# Fitting a helical minibinder to a DUF302 protein

How can a binder cover a patch of small hydrophobic side chains while also satisfying the charges and backbone groups around it? That is the problem at this site on a bacterial DUF302 domain-containing protein. A helix presents valine and alanine beside a lysine and a glutamate, with strands and a histidine- and proline-bearing loop nearby.

The target sequence is: MPALFLEDTSPKNLVATTAAFKESVKAAGWSVLGVTNMAGILSERGFTLHPVLIFDACSGRFSADLLSKDETRFVASMIPCRVAIYQTSTGKVIISRMNSVAMAGMVGGHAGTVIRKSGEEMEQIIQATLKKLEK

The starting binder, 92 residues long, is: MELLRELRPYFDRNTLQIAEQTFEAFADSDDDEQELYAETLLDFFSPRQIRQIVRALARVDDDDDRYYARRMRRILRRAFRRRRRRRRRRRR

Computed backbone of the complex, before any changes:
């Protein structure tokens, strides 16, 4: 059974990892549409969490392909690609995301094909991020 | 560092750590990266918290940090205004 979530440990702190990820998204021609500071939101409600940011990243060309047709736009709730960057209780920084290849297989058809290509690009973005941080 | 002392009454430990990490990264980076770190700070903090950080940066007077604090303040204010202008255009 394939893993539902993919995670990688960053060699750098949360701020550096976040900045490198955003730069890699932009370099790939993608956009960060939104960032949710979940720990900050919950702190206002009295909950204490280690830091966790949730990024909504979008490729215009993949999104337009899927959303422009009635046959494929049912996947809209998976768009944009969601990536979390969080810090553990021991100080590790993790990049976490859904396994897009597994989801593509479950969706099938043209929508599945586009989701697979989109996921492969996001994995390349994340690997470029990690490679930059290794230097 | 002086920035952390100015912010401690207002922020919890994790929030202070993020502010410190961002300022340190900003001070070690080139002009393009400085803009990136200012934008990244906007991802971590609410508008209210950003205003508190801007005021704290203005009060930094340590010789080693003063230049970078004033530069970060200027860049951060510009990025903050850009983000608010995009919000207003979408509401029209």
């Amino acid at each position: 059974m394939p893993a539902l979530f993919l995670e990688d440990t960053s060699p750098k702190n949360l701020v550096a990892t976040t900045a490198a990820f955003k730069e890699s998204v932009k370099a790939a021609g993608w956009s960060v549409l939104g960032v949710t500071n979940m720990a900050g939101i919950l702190s206002e409600r009295g909950f204490t969490l280690h830091p966790v940011l949730i990024f909504d990243a979008c490729s215009g060309r993949f999104s337009a392909d899927l959303l422009s047709k009635d046959e494929t736009r049912f996947v809209a709730s998976m768009i944009p690609c969601r990536v979390a960057i969080y810090q553990t209780s021991t100080g590790k920084v993790i990049i976490s995301r859904m396994n897009s290849v597994a989801m593509a297989g479950m969706v099938g058809g043209h929508a599945g094909t586009v989701i697979r290509k989109s996921g492969e690009e996001m994995e390349q973005i994340i690997q470029a991020t990690l490679k930059k941080l290794e230097k | 560092m002086e920035l952390l002392r100015e912010l401690r009454p207002y922020f919890d430990r994790n929030t202070l750590q993020i502010a410190e990490q961002t300022f340190e990264a900003f001070a070690d980076s080139d002009d393009d990266e400085q803009e990136l770190y200012a934008e990244t700070l906007l991802d971590f903090f609410s508008p209210r918290q950003i205003r508190q950080i801007v005021r704290a940066l203005a009060r930094v007077d340590d010789d080693d940090d003063r230049y970078y604090a004033r530069r970060m303040r200027r860049i951060l204010r510009r990025a903050f205004r850009r983000r608010r202008r995009r919000r207003r255009r979408r509401r029209r």

All structures and binding changes here are computed, with none measured. Each step alters the baseline, the best design so far. Target residues are always identified as such, and all others belong to the binder.

## The target helix and the neighboring loop

What happens when Ile18 to Val, Gln21 to Ala and Glu39 to Asp are combined? Binding is predicted to weaken greatly. In the baseline, Ile18 rests on target Pro51, Gln21 lies against target Asn13 and Val15, and Glu39 grazes target Lys22. Shortening these side chains probably sacrifices packing, but the variant has no reliable bound structure to confirm it.

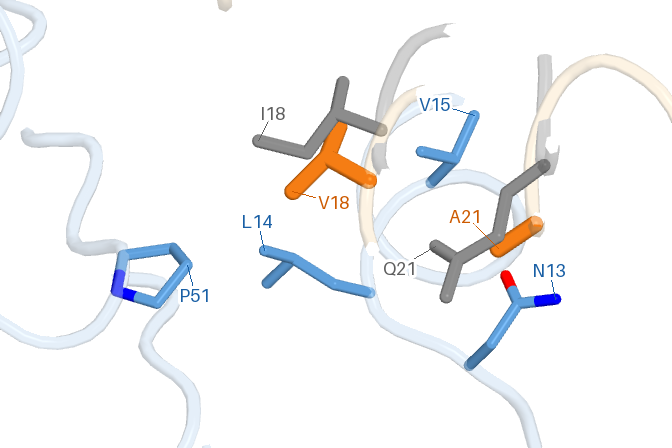
Ile18 to Val and Gln21 to Ala near target Asn13, Val15 and Pro51, with old side chains gray, new ones orange and target residues blue. In every panel, a dashed line is a polar contact in that particular model; some don't hold up in repeat predictions, and the text doesn't count them.

What does Asn14 to Val do alone? It is predicted to weaken binding. Asn14 touches target Pro51 and hydrogen-bonds to the backbone of target Leu49. Valine's side chain cannot make that bond, a plausible reason for the loss, although the new binding geometry is uncertain.

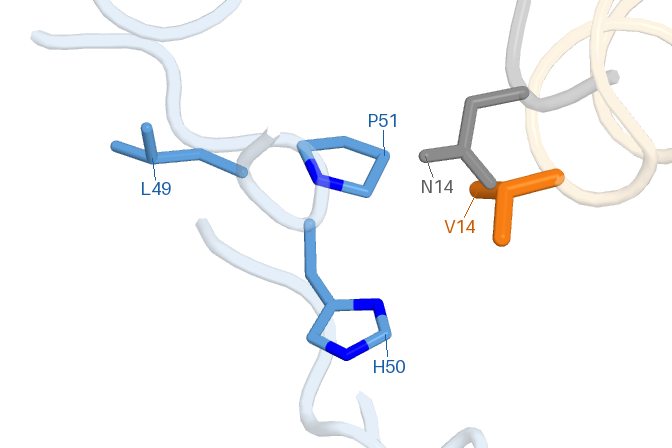
Asn14 to Val beside target Leu49, His50 and Pro51.

How do Leu36 to Phe, Tyr37 to Trp and Asp43 to Pro fare? Predicted binding weakens sharply, and the binder cannot be placed with confidence. Leu36 and Tyr37 originally cover target Ala19, with Tyr37 also reaching target Val15, while Asp43 forms a salt bridge with target Lys22. Larger rings may crowd the target helix, and proline both removes the charge and may distort the binder's helix 3.

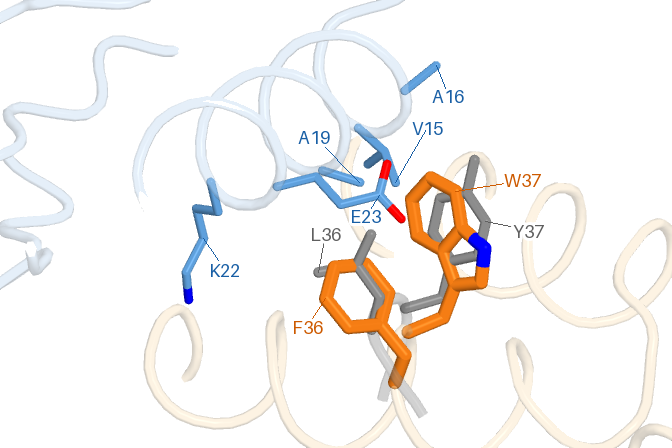
Leu36 to Phe and Tyr37 to Trp facing target Val15, Ala19 and Glu23.

What follows from Ala25 to Leu? This substitution is predicted to strengthen binding, and it joins the baseline. Ala25, on helix 2, has no lasting contact with the target, whereas leucine reaches target Val15 and Ala16, probably burying more nonpolar surface. Nearby packing adjusts: Leu36 gains target Glu23, Thr40 gains target Ala19, and Tyr37 leaves target Val15.

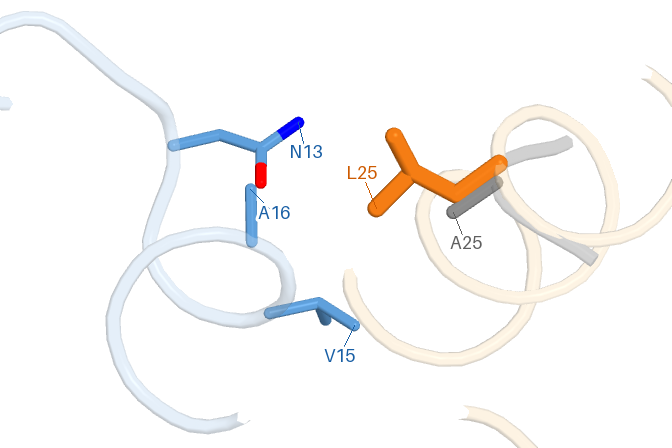
Ala25 to Leu beside target Asn13, Val15 and Ala16.

## Around target Lys22 and Pro51

How does the design respond to Thr40 to Ile with Asp43 to Ile? The pair is predicted to weaken binding. Ile40 keeps threonine's contacts with target Thr18 and Ala19. Ile43 lies against target Lys22, Val35 and Leu53 but gives up the salt bridge, and Phe44 loses touch with target Thr18. The added hydrophobic contact apparently fails to repay these losses.

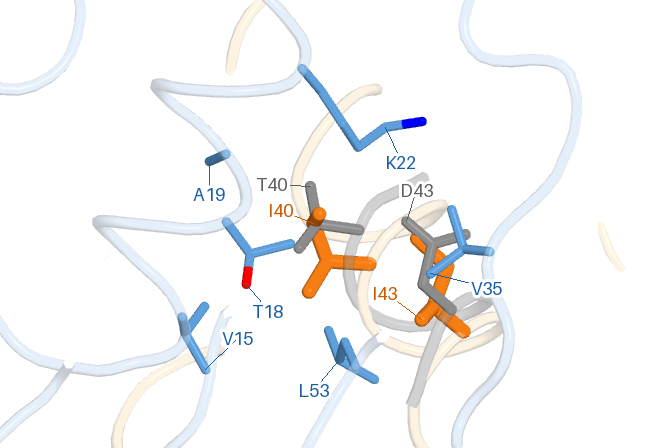
Thr40 to Ile and Asp43 to Ile among target Thr18, Ala19, Lys22, Val35 and Leu53.

What about Gln17 to Arg with Ile18 to Leu? Much weaker binding is predicted, with no dependable arrangement of the complex. In the baseline, Gln17 only brushes target Gln87, and Ile18 sits on target Pro51. Leucine's different branching may fit the proline poorly, or arginine may be hard to accommodate; this step cannot distinguish the two.

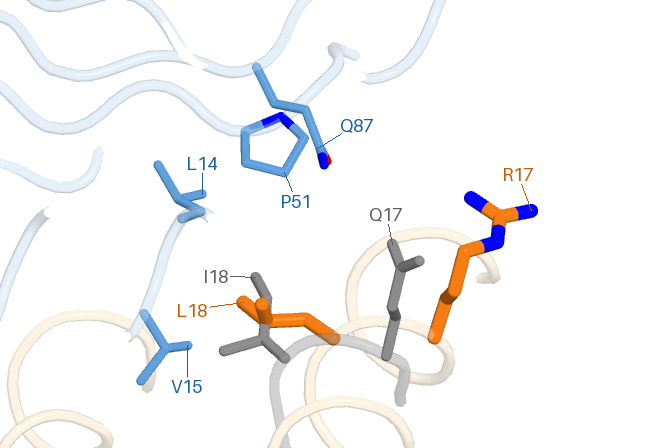
Gln17 to Arg and Ile18 to Leu near target Leu14, Pro51 and Gln87.

Where do Thr40 to Tyr, Asp43 to Trp and Phe45 to Leu lead? They are predicted to weaken binding severely. Thr40 normally sits against target Thr18 and Ala19, Asp43 pairs with target Lys22, and Phe45, in a loop, skims target Asn37. No trustworthy complex emerges, so crowding by the new rings and loss of the charge pair remain only likely explanations.

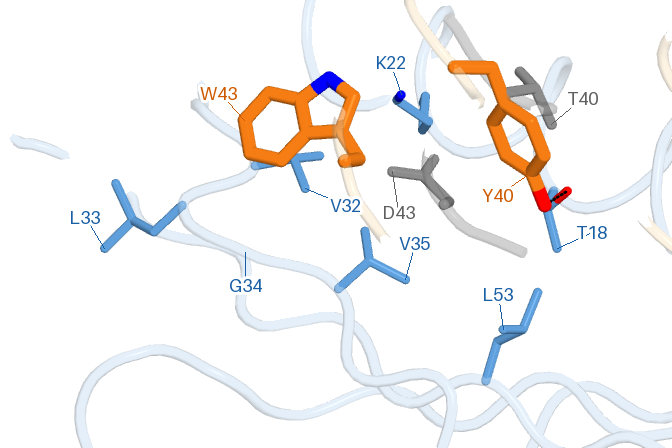
Thr40 to Tyr and Asp43 to Trp near target Thr18, Lys22, Val35 and Leu53.

What is the effect of Glu39 to Tyr with Asp43 to Glu? Predicted binding is essentially unchanged, and the baseline stays. Tyr39 remains as marginal to target Lys22 as Glu39 is. Glu43 preserves both the salt bridge to that lysine and the contact with target Val35, suggesting that either acid can serve here.

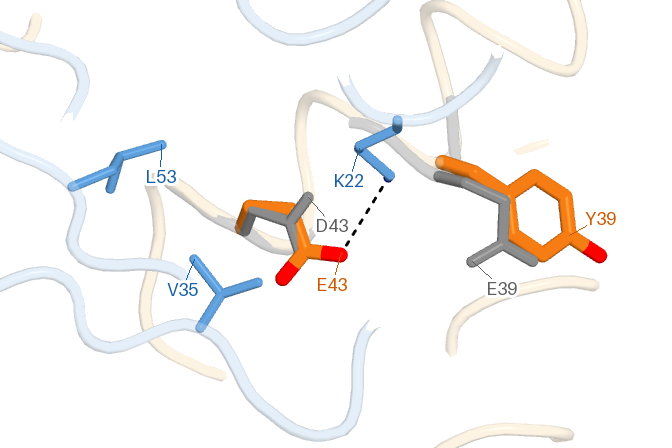
Glu39 to Tyr and Asp43 to Glu beside target Lys22, Val35 and Leu53.

## The edges at target His50 and Glu23

What comes of Asn14 to Gln, Asp31 to Ala and Glu33 to Lys? Together they are predicted to strengthen binding, and all are carried forward. In the current baseline, Asn14 only touches target Pro51; the longer glutamine also meets target His50 and hydrogen-bonds to the backbone of target Leu49. Lys33 replaces an unengaged acid and forms a salt bridge with target Glu23, while Thr40 gains a hydrogen bond to target Lys22. Position 31 makes no stable contact before or after. Either edge could account for the gain.

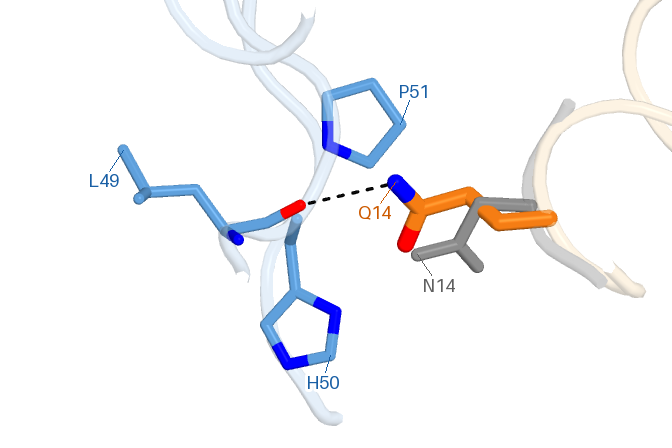
Asn14 to Gln beside target Leu49, His50 and Pro51.

How does Lys33 to Ile compare? Binding is predicted to weaken. The salt bridge disappears, and isoleucine scarcely reaches target Glu23. Arg83 also comes near the like-charged target Lys22, and Tyr37 regains target Val15. This lone substitution supports a real role for Lys33 in the model, most likely through its charge.

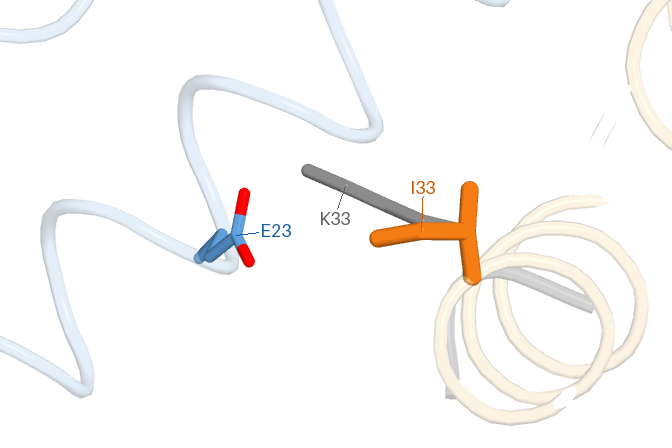
Lys33 to Ile opposite target Glu23.

What results from Thr22 to Arg, Leu36 to Asn and Asp43 to Trp? The prediction is a steep weakening, without a convincing bound position. In the baseline, Thr22 touches target Val15, Leu36 covers target Ala19 and Glu23, and Asp43 pairs with target Lys22. The substitutions plausibly mismatch this surface, placing polar groups by nonpolar ones and an uncharged ring by the lysine.

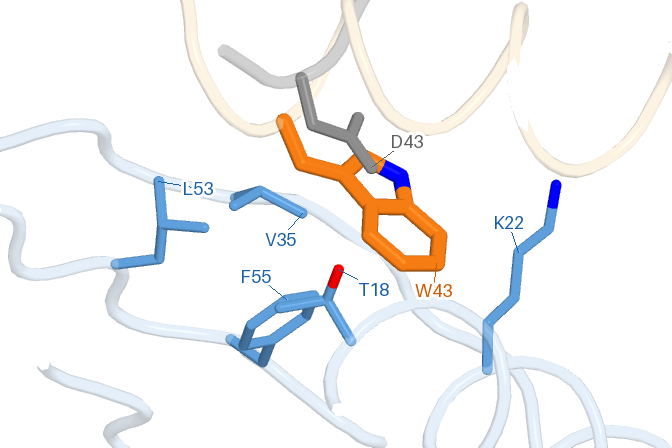
Asp43 to Trp among target Thr18, Lys22, Val35 and Leu53.

What do Gln14 to Asp and Glu20 to Arg bring? They are predicted to strengthen binding, and both enter the baseline. Asp14 trades the backbone bond to target Leu49 for a hydrogen bond to target His50, a suitable partner for a carboxylate, and stays against target Pro51. Ile18 gains contact with target Leu14. Position 20 has no consistent partner in either form, so Asp14 is the more visible explanation, though it is not isolated.

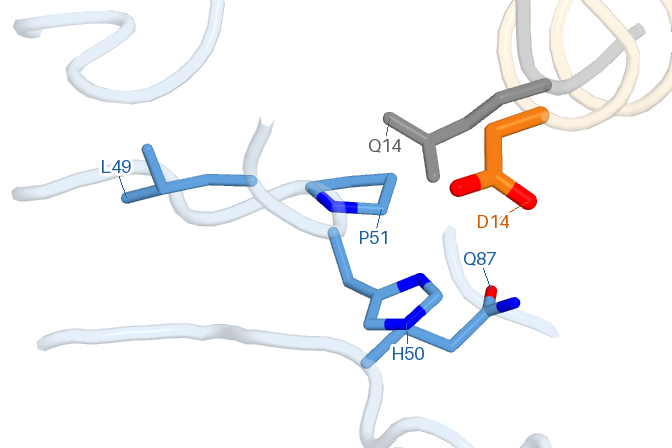
Gln14 to Asp near target Leu49, His50 and Pro51.

How do Asp12 to Ser, Asp14 to Tyr and Ala79 to Gln perform? This set is predicted to weaken binding. Tyr14 still hydrogen-bonds to target His50 and touches target Pro51, and it adds packing against the histidine. Glu39 even gains a salt bridge to target Lys22, while positions 12 and 79 remain unengaged. The contacts do not explain the decline.

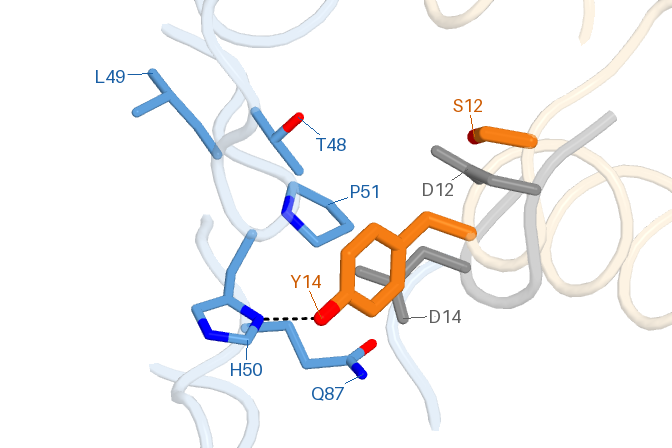
Asp12 to Ser and Asp14 to Tyr near target Leu49, His50 and Pro51.

## Across the target helix and strands

What happens with Thr22 to Pro and Leu36 to Phe? Binding is predicted to weaken drastically. The original residues meet the target helix, Thr22 at target Val15 and Leu36 at target Ala19 and Glu23. Proline may disrupt helix 2 and phenylalanine may be too bulky, but the variant's placement is too uncertain to tell.

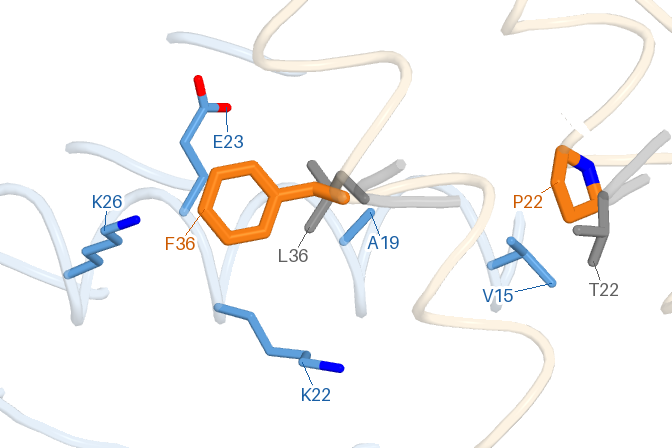
Thr22 to Pro and Leu36 to Phe facing target Val15, Ala19 and Glu23.

How does Asp14 to Tyr fare alongside Phe44 to Trp? Weaker binding is predicted. Tyr14 again keeps the bond to target His50. Trp44 retains target Leu14, Leu53 and the backbone hydrogen bond with target Asn37, but exchanges target Thr18 for target Pro51. Meanwhile Ile18 loses that proline, Thr22 loses target Val15, and Thr40 loses target Thr18. The larger ring may displace its neighbors, despite new contacts from Gln17 to target Gln87 and Ile18 to target Val15, though Tyr14 could also be responsible.

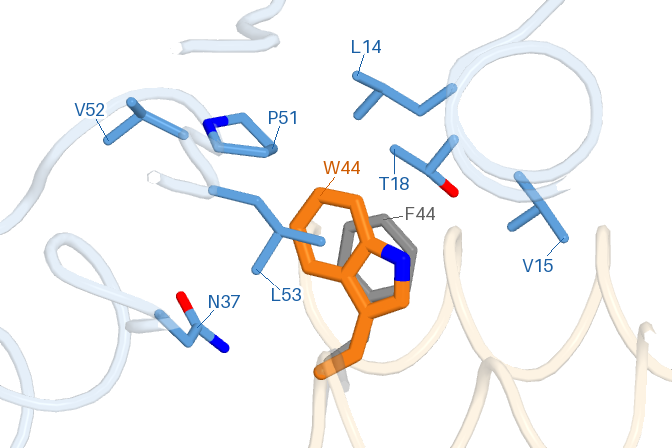
Phe44 to Trp among target Leu14, Thr18, Asn37, Pro51 and Leu53.

What does Glu39 to Asp do together with Val54 to Leu? Predicted binding holds about level, so neither is kept. Asp39 turns a glancing contact with target Lys22 into a salt bridge, while position 54, on helix 4, stays out of the interface. The bridge may be worth little, or Leu54 may offset it.

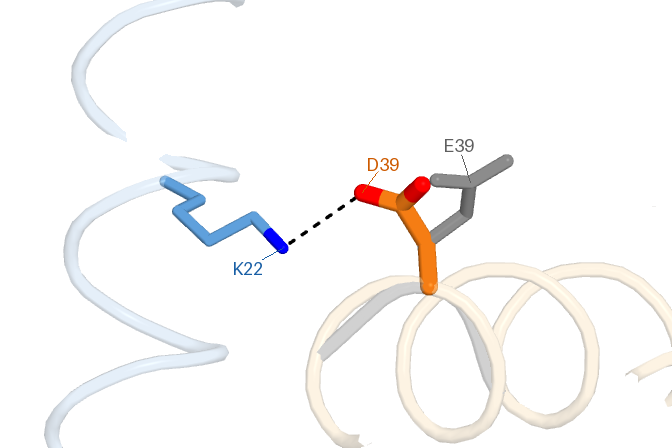
Glu39 to Asp beside target Lys22.

And what does Glu39 to Asp do together with Thr15 to Asp? This pairing is predicted to strengthen binding and becomes the baseline. Asp39 again bridges to target Lys22, Thr22 loses target Val15, and position 15 has no persistent target contact as either residue. Since the same bridge appears in the previous step, contacts alone do not explain the difference. Asp15 may act indirectly, perhaps by stabilizing the start of helix 2.

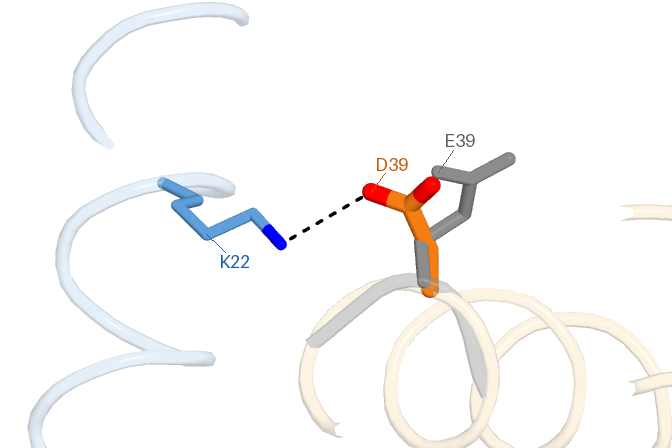
Glu39 to Asp with target Lys22.

## The whole interface

The best design overall is: MELLRELRPYFDRDDLQIARQTFELFADSDADKQELYADTLLDFFSPRQIRQIVRALARVDDDDDRYYARRMRRILRRAFRRRRRRRRRRRR

Relative to the start, it carries Asn14 to Asp, Thr15 to Asp, Glu20 to Arg, Ala25 to Leu, Asp31 to Ala, Glu33 to Lys and Glu39 to Asp. It is predicted to bind far more strongly, through a confidently modelled interface.

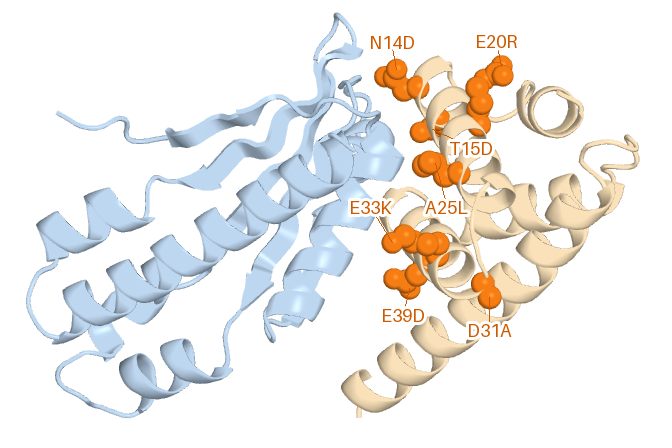
The final complex, with the target pale blue, the binder pale orange and side chains that differ from the start as orange spheres.

The predictions favor a closely fitted, largely nonpolar center. Leucine at 25 covers target Val15 and Ala16 and is the only gain traced to a single substitution. Around it, Ile18 meets target Leu14 and Pro51, Gln21 hydrogen-bonds to the backbone of target Val15, Leu36 and Tyr37 cover target Ala19, and compact Thr40 meets target Thr18. Phe44 fits against target Leu14, Thr18 and Leu53.

At the edges, they favor polar partners: aspartate at 14 for target His50, lysine at 33 for target Glu23, and an acid at 43 for target Lys22, with less certain help from Asp39.

They disfavor valine at 14 and isoleucine at 33. Combined substitutions also warn, less specifically, against prolines in the contacting helices, larger aromatics along helix 3 at 36, 37, 40 or 44, tyrosine at 14, trimming or reshaping Ile18 and Gln21, and removing the negative charge at 43.